The target is the beta-lactamase inhibitor (BLIP) from Gallaecimonas, possibly a single domain of it: MKRWILPFALMAALAGCSKVTLENYDKLSVGMKKADVEALLGKADSCGDAVLKAQSCQWKSGDKTITVQFLGDTVAVYSRAGF

The starting binder is a nanobody, numbered sequentially along its chain: EVQLVESGGGLVQPGGSLRLSCAASGRTSSLNAMGWFRQAPGQEREFVALIILSNGRTDYSDSAKGRFTISRDNAKNTVYLQMNSLKPEDTGVYFCAAVRIGSVIKGYWGQGTQVTVSS

Computed backbone of the complex, before any changes:
Amino acid sequence: MKRWILPFALMAALAGCSKVTLENYDKLSVGMKKADVEALLGKADSCGDAVLKAQSCQWKSGDKTITVQFLGDTVAVYSRAGF
Amino acid sequence: EVQLVESGGGLVQPGGSLRLSCAASGRTSSLNAMGWFRQAPGQEREFVALIILSNGRTDYSDSAKGRFTISRDNAKNTVYLQMNSLKPEDTGVYFCAAVRIGSVIKGYWGQGTQVTVSS
Repeated sequence: MKRWILPFALMAALAGCSKVTLENYDKLSVGMKKADVEALLGKADSCGDAVLKAQSCQWKSGDKTITVQFLGDTVAVYSRAGF
Repeated sequence: EVQLVESGGGLVQPGGSLRLSCAASGRTSSLNAMGWFRQAPGQEREFVALIILSNGRTDYSDSAKGRFTISRDNAKNTVYLQMNSLKPEDTGVYFCAAVRIGSVIKGYWGQGTQVTVSS
């Protein structure tokens, strides 16, 4: 009874520590500060060029994407794709 | 399709005031923000002020803070820039701008109105 092999090698497969989740997406709101978005989601993977201080940034994990469009330092619009 | 038309520019002495207006027409109901930029001769266009149309929040450049006020009418189709304590360095062409945020960000510009601050 003491020779049971512990097959815990699969636990490493769950180490994808993505913050691109529905739980975190649901915490976003219009008017939220960019700093608070980055505290929630981490640093954006990419941001586009600014137009009238509007800028679109994306957070990606696999096929999942959260897009936040800022106006100044404030969330104006946000959306998700792939989940 | 959005058109922006500025008015209210002119010649004013240092320390004076001007009020700029920007009327938006066309598909304006989905605009997210409107604002003002200015361009002095030989310089790049620089940000002055913006207003978020959904909630009325404003932002200003360092040079505009405390002297300029952006506001809007009740219909949110016209924005104003009240410019007080004008200085010669405020001289330039003032452009109205608007932004629509959707799947892409789309910007719109007016033709500009000249502001000249000189004795």

All structures and binding outcomes here are computed predictions, not measurements.

## Round 1: M34F+R57L

In the binder, M34 of CDR1 grazes target L52, while R57 of CDR2 hydrogen-bonds to target T74 near the like-charged K33. Does M34F+R57L favour predicted binding or disfavour it?

Neither, it seems, so the parent sequence stays. F34 remains peripheral and L57 makes no lasting contact. Relief from charge repulsion may offset the lost hydrogen bond.

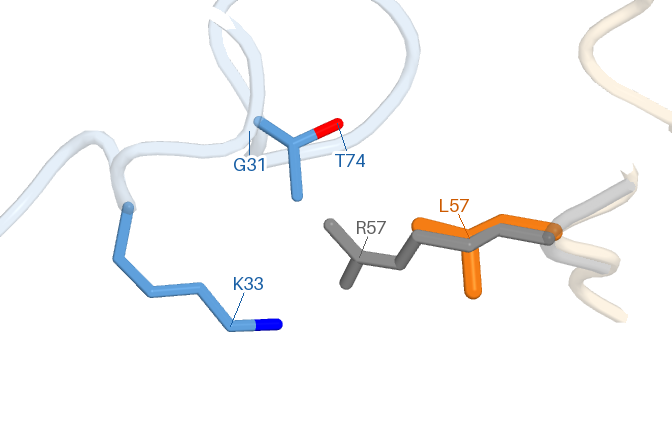
R57L near target G31, K33 and T74, with the old side chain gray, the new one orange and target residues blue. Dashes in these pictures mark polar contacts in a single prediction; a bond that most other predictions lack is treated as absent in the text.

## Round 2: G35P+D59G

G35 in CDR1 brushes target L52, and D59 in CDR2 forms a salt bridge with target K53. Would G35P+D59G be a gain or a loss in the prediction?

A loss, and the variant cannot be placed reliably on the target. Glycine cannot form the salt bridge, and proline may distort the binder's strand.

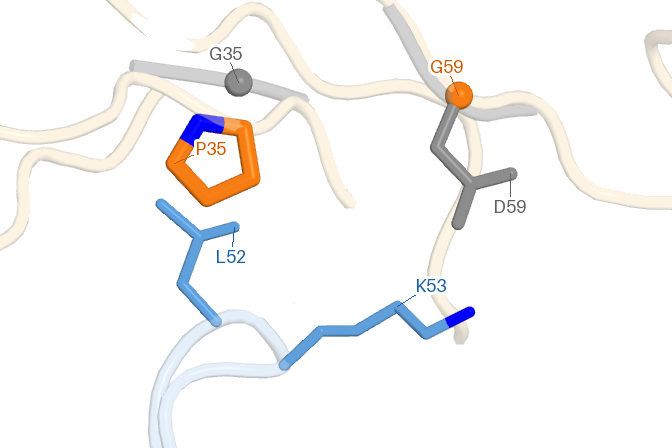
D59G and G35P by target L52 and K53, overlaid on the parent's pose.

## Round 3: V99G+I101F+G107T

In CDR3, V99 rests on target L52 and A54, I101 meets target Q69 and V77, and G107 skims target V51. Is it true that V99G+I101F+G107T and the parent sequence are predicted to bind about equally?

No, the variant is expected to bind worse, and its position is uncertain. Losing valine's hydrophobic surface is a plausible cause, as is added bulk at the other sites.

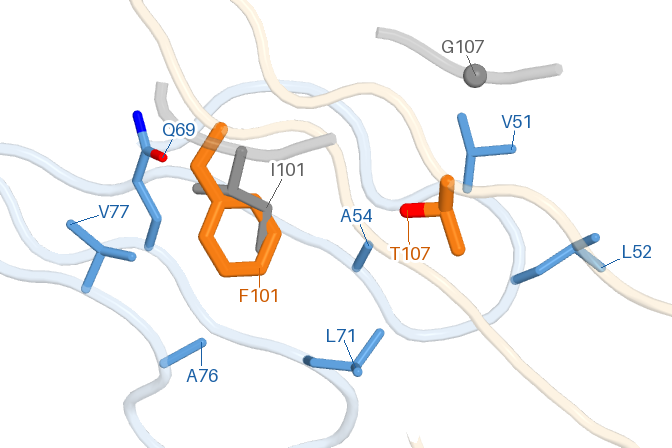
I101F and G107T near target V51, Q69 and V77.

## Round 4: A33I+L50Y

The binder's A33, in CDR1, sits against target L71, and its L50, in CDR2, lies along target K53. Does A33I+L50Y favour or disfavour modelled binding?

It disfavours it, and no dependable binding arrangement emerges. Both side chains grow where the surfaces already meet, which suggests crowding.

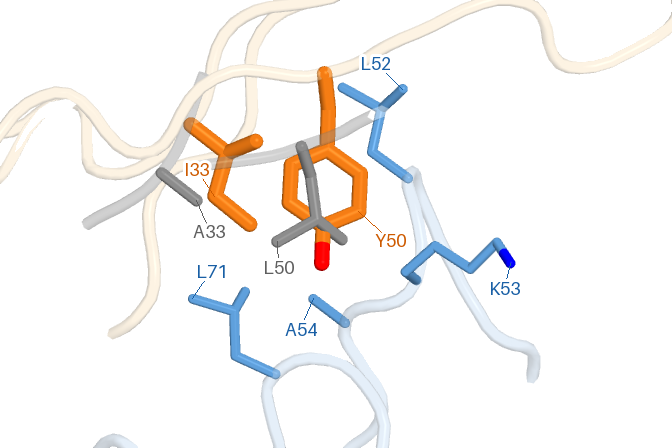
A33I and L50Y near target K53 and L71.

## Round 5: I101R+G102S

The binder's I101 contacts target Q69 and V77, and G102 makes a backbone hydrogen bond to that same Q69. Would I101R+G102S be a predicted gain or loss?

A loss, with the docking left uncertain. Arginine brings charge to a partly hydrophobic patch, and serine may restrict a backbone shape that glycine allows.

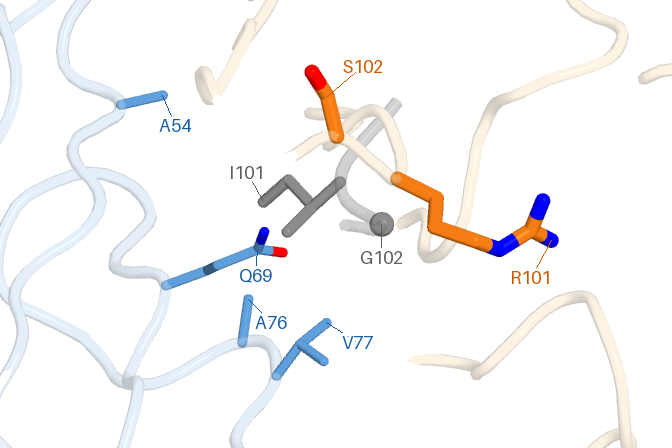
I101R and G102S near target Q69, A76 and V77.

## Round 6: M34I+G102T+I105Y

The binder's M34 grazes target L52, G102 bonds to target Q69, and I105 in CDR3 covers target V51, A54, Q55 and S56. Is it true that M34I+G102T+I105Y leaves computed binding about level?

No, it is predicted to weaken, and the model finds no trustworthy fit. Tyrosine may be too large for isoleucine's place, or threonine may strain the loop.

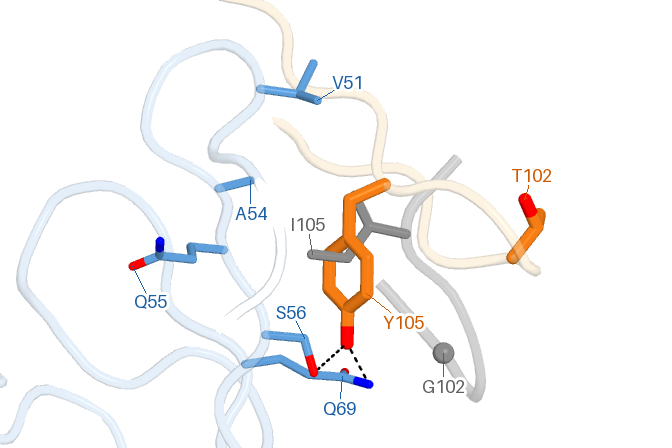
I105Y and G102T near target V51, S56 and Q69.

## Round 7: I52Y+I105V

The binder's I52, in CDR2, leans on target L71, while I105 spans target V51 and A54 to S56. Does I52Y+I105V favour predicted binding or disfavour it?

Neither, apparently, and the parent sequence stays. Y52 still meets target L71, and V105 now touches target A54, Q55 and Q69. Valine keeps isoleucine's branched, hydrophobic character, which probably makes the change tolerable.

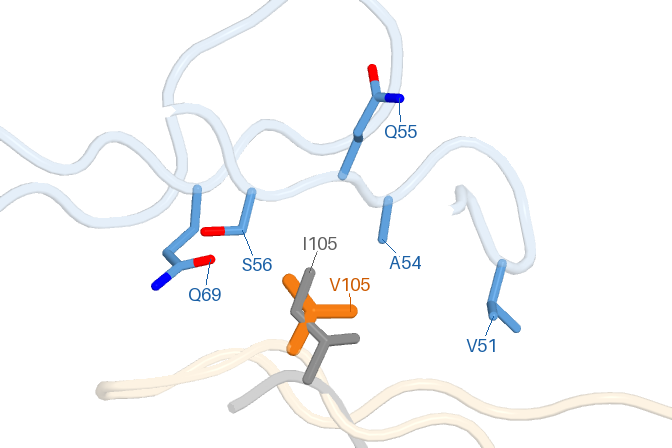
I105V among target V51, A54, Q55, S56 and Q69.

## Round 8: D59M+A97S+I105T

The binder's D59 pairs with target K53, A97 in CDR3 touches target L52, and I105 lies over target V51 and A54 to S56. Would D59M+A97S+I105T be a modelled gain or loss?

A large loss, with no reliable placement. The changes remove a salt bridge and put hydroxyls at hydrophobic contacts, any of which could be costly.

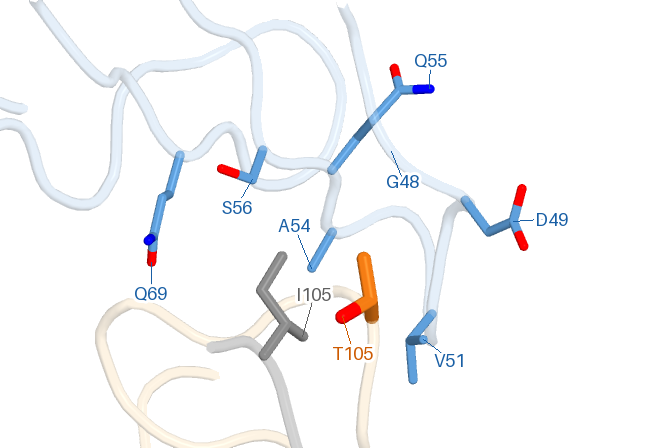
I105T near target V51, A54, Q55 and S56, overlaid on the parent's pose.

## Round 9: I52F+N55G+I105V

The binder's I52 touches target L71, N55 in CDR2 has no regular partner, and I105 covers target V51 and A54 to S56. Is it true that I52F+N55G+I105V and the parent sequence are predicted to bind about equally?

Yes, and the parent sequence is kept. F52 holds target L71, G55 stays free, and V105 meets target A54 to S56 and Q69. The binder's A33 loses target L71 and G102 loses its hydrogen bond, so the interface seems to shift without net benefit.

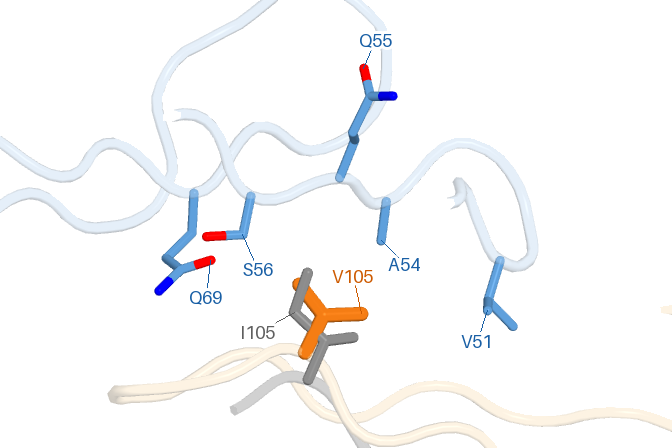
I105V beside target A54, Q55, S56 and Q69.

## Round 10: L50N+V99I+I105L

The binder's L50 lies along target K53, V99 on target L52 and A54, and I105 across target V51 and A54 to S56. Does L50N+V99I+I105L favour or disfavour computed binding?

It disfavours it, leaving the binder's position unresolved. Asparagine gives up hydrophobic surface, though the subtler shape changes in CDR3 could also matter.

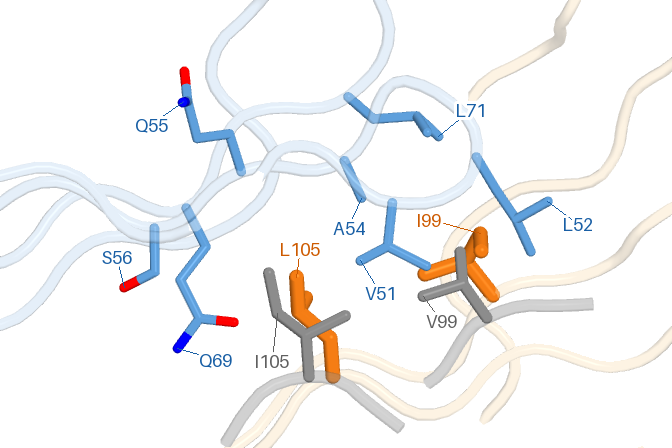
I105L and V99I near target V51, L52 and A54.

## Round 11: A33F+M34L+I105H

The binder's A33 meets target L71, M34 brushes target L52, and I105 rests on target V51 and A54 to S56. Would A33F+M34L+I105H be a predicted gain or loss?

A loss, without a credible model of the complex. As in round 4, a larger residue 33 may not fit, and histidine may be too polar for position 105.

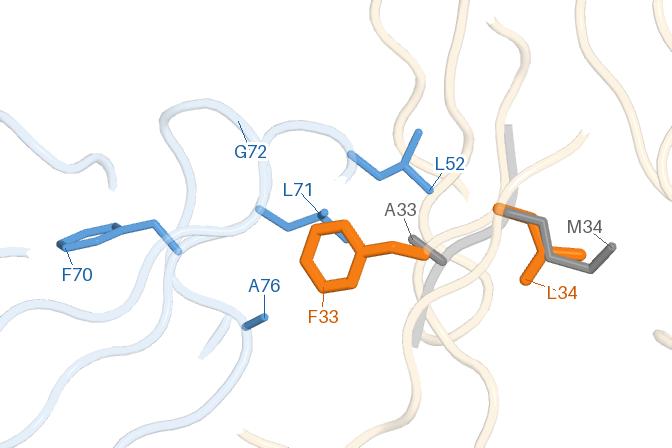
A33F and M34L near target L52 and L71, overlaid on the parent's pose.

## Round 12: I52T+D59E+A97V

The binder's I52 contacts target L71, D59 pairs with target K53, and A97 touches target L52. Is it true that I52T+D59E+A97V leaves modelled binding about level?

No, the variant is predicted to bind better and becomes the parent sequence. E59 keeps the salt bridge, reaches target G72 and hydrogen-bonds to the backbone of target D73, despite their like charges. V97 stays on target L52, while T52 only grazes target L71. Elsewhere, I101 loses target V77 and G102 loses its hydrogen bond. Glutamate's reach and valine's extra hydrophobic bulk may outweigh these losses, but neither is tested alone.

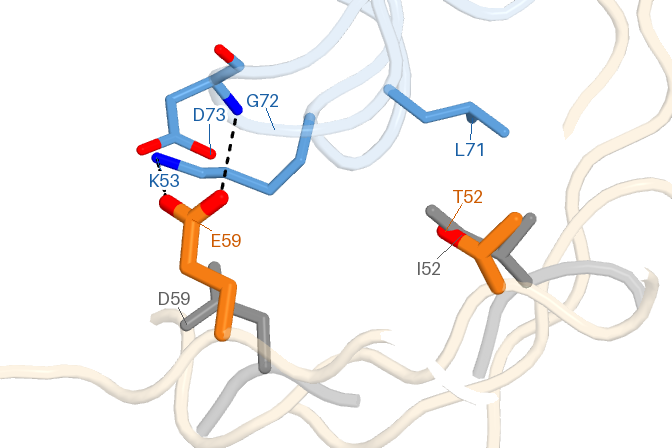
D59E and I52T near target K53, L71, G72 and D73.

## Round 13: I101L+K106T

In CDR3, I101 now touches target Q69 and L71, and K106 skims target V51. Does I101L+K106T favour predicted binding or disfavour it?

It favours it strongly, and this variant becomes the parent sequence. L101 and T106 keep the same partners, so their contacts alone do not explain the gain. However, T52 settles against target L71 and G102 regains its backbone bond to target Q69, suggesting that one or both changes seat the loops better.

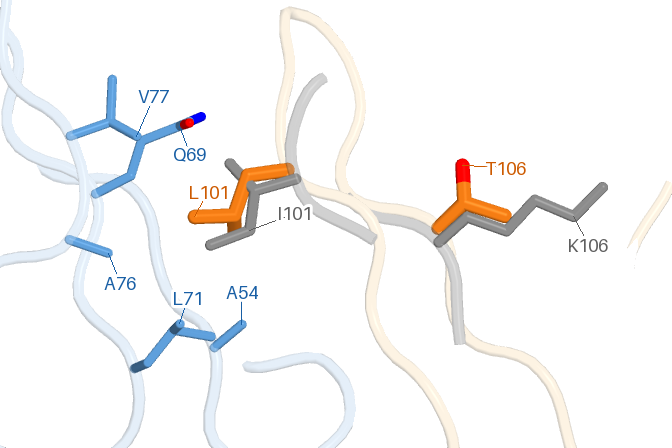
I101L and K106T, with target Q69, L71 and V77.

## Round 14: L101H+I105V+G107D

The binder's L101 meets target Q69 and L71, I105 covers target V51 and A54 to S56, and G107 brushes target V51 and L52. Would L101H+I105V+G107D be a computed gain or loss?

A large loss, with no dependable docking. Since I105V is tolerated in rounds 7 and 9, the likelier causes are polar histidine and charged aspartate beside hydrophobic target residues.

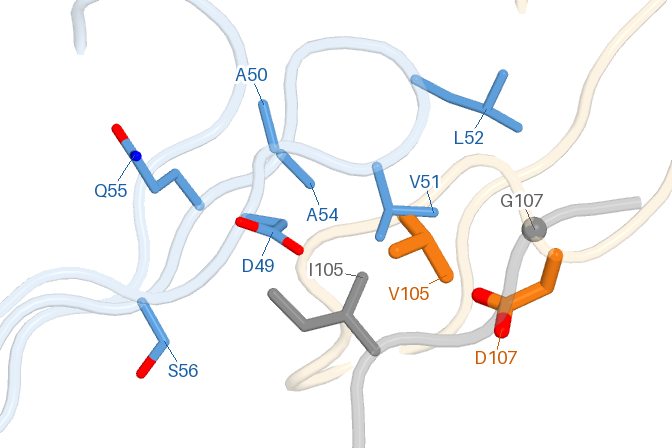
I105V and G107D near target D49, V51 and L52, overlaid on the parent's pose.

## Round 15: N32R+T52A+L101M

N32 in CDR1 grazes target L71, T52 rests against it, and L101 touches both it and target Q69. Is it true that N32R+T52A+L101M and the parent sequence are predicted to bind about equally?

No, the variant is expected to bind worse. R32 reaches target V77 and M101 adds target A76 and V77, while A52 nearly loses target L71. That looser contact, or the cost of ordering long, flexible side chains, may outweigh the wider footprint.

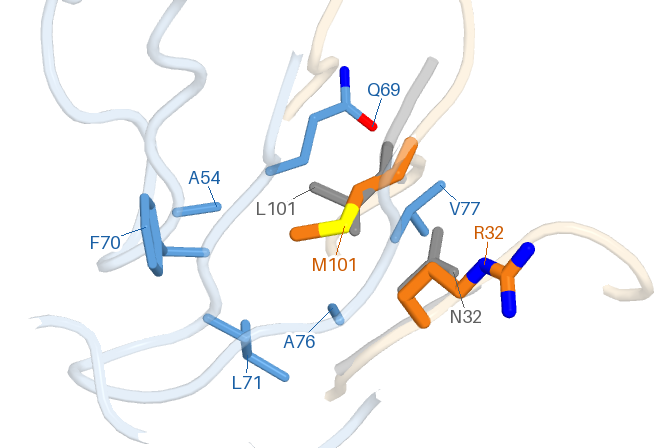
L101M and N32R near target Q69, L71, A76 and V77.

## Round 16: L50Q+R57W+G102Q

The binder's L50 now contacts target L71, and G102 bonds to target Q69. Its R57, still near target K33, forms a salt bridge with target D73 and both touches and hydrogen-bonds to target T74. Does L50Q+R57W+G102Q favour or disfavour predicted binding?

It disfavours it heavily, and the variant cannot be placed with confidence. Tryptophan cannot keep the salt bridge, while the glutamines may spoil a hydrophobic contact and constrain CDR3.

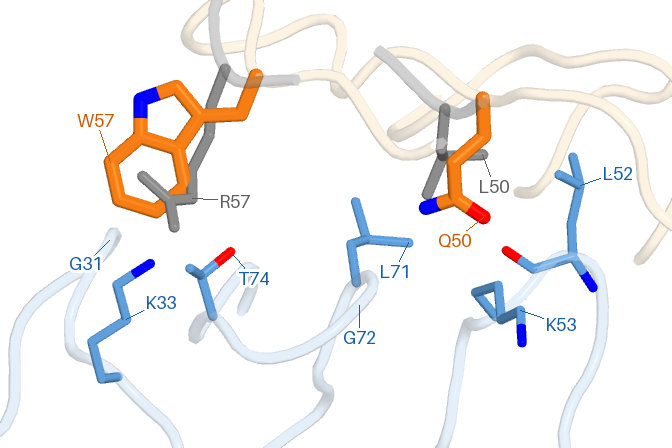
L50Q and R57W near target K33, L71 and T74.

## What this target wants

The best design comes from round 13, carries I52T+D59E+A97V+I101L+K106T and is predicted to bind far better than the start: EVQLVESGGGLVQPGGSLRLSCAASGRTSSLNAMGWFRQAPGQEREFVALITLSNGRTEYSDSAKGRFTISRDNAKNTVYLQMNSLKPEDTGVYFCVAVRLGSVITGYWGQGTQVTVSS

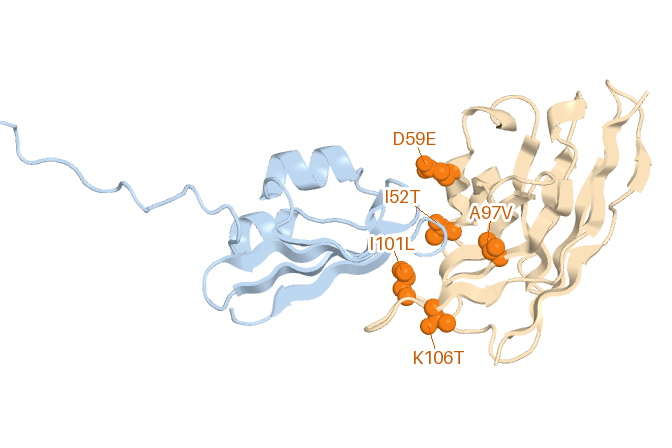
The final complex, with the target pale blue, the binder pale orange and side chains that differ from the start as orange spheres.

The predictions favour hydrophobic cover for two target leucines. Target L52 is met by the binder's V97 and V99 and framework F37 and W109, and target L71 by A33, L50, T52 and L101. The binder's I105 covers target V51 and A54 to S56, with valine tolerated in earlier designs. Position 52 accommodates threonine or an aromatic ring.

Around these patches, the models favour G102 for its backbone bond to target Q69, and R57 against target D73 and T74. An acidic residue at binder position 59 also appears useful, although in the final model E59 rests on target G72 without its earlier salt bridge to target K53, which framework F47 still touches. T106 belongs to the strongest predicted improvement but has no clear contact role.

The predictions suggest avoiding bulk at binder position 33, replacement of G102, polar residues at 50, 97, 101 or 105, and aspartate at 107. Each of these appears only alongside other changes, so the individual warnings remain inferences.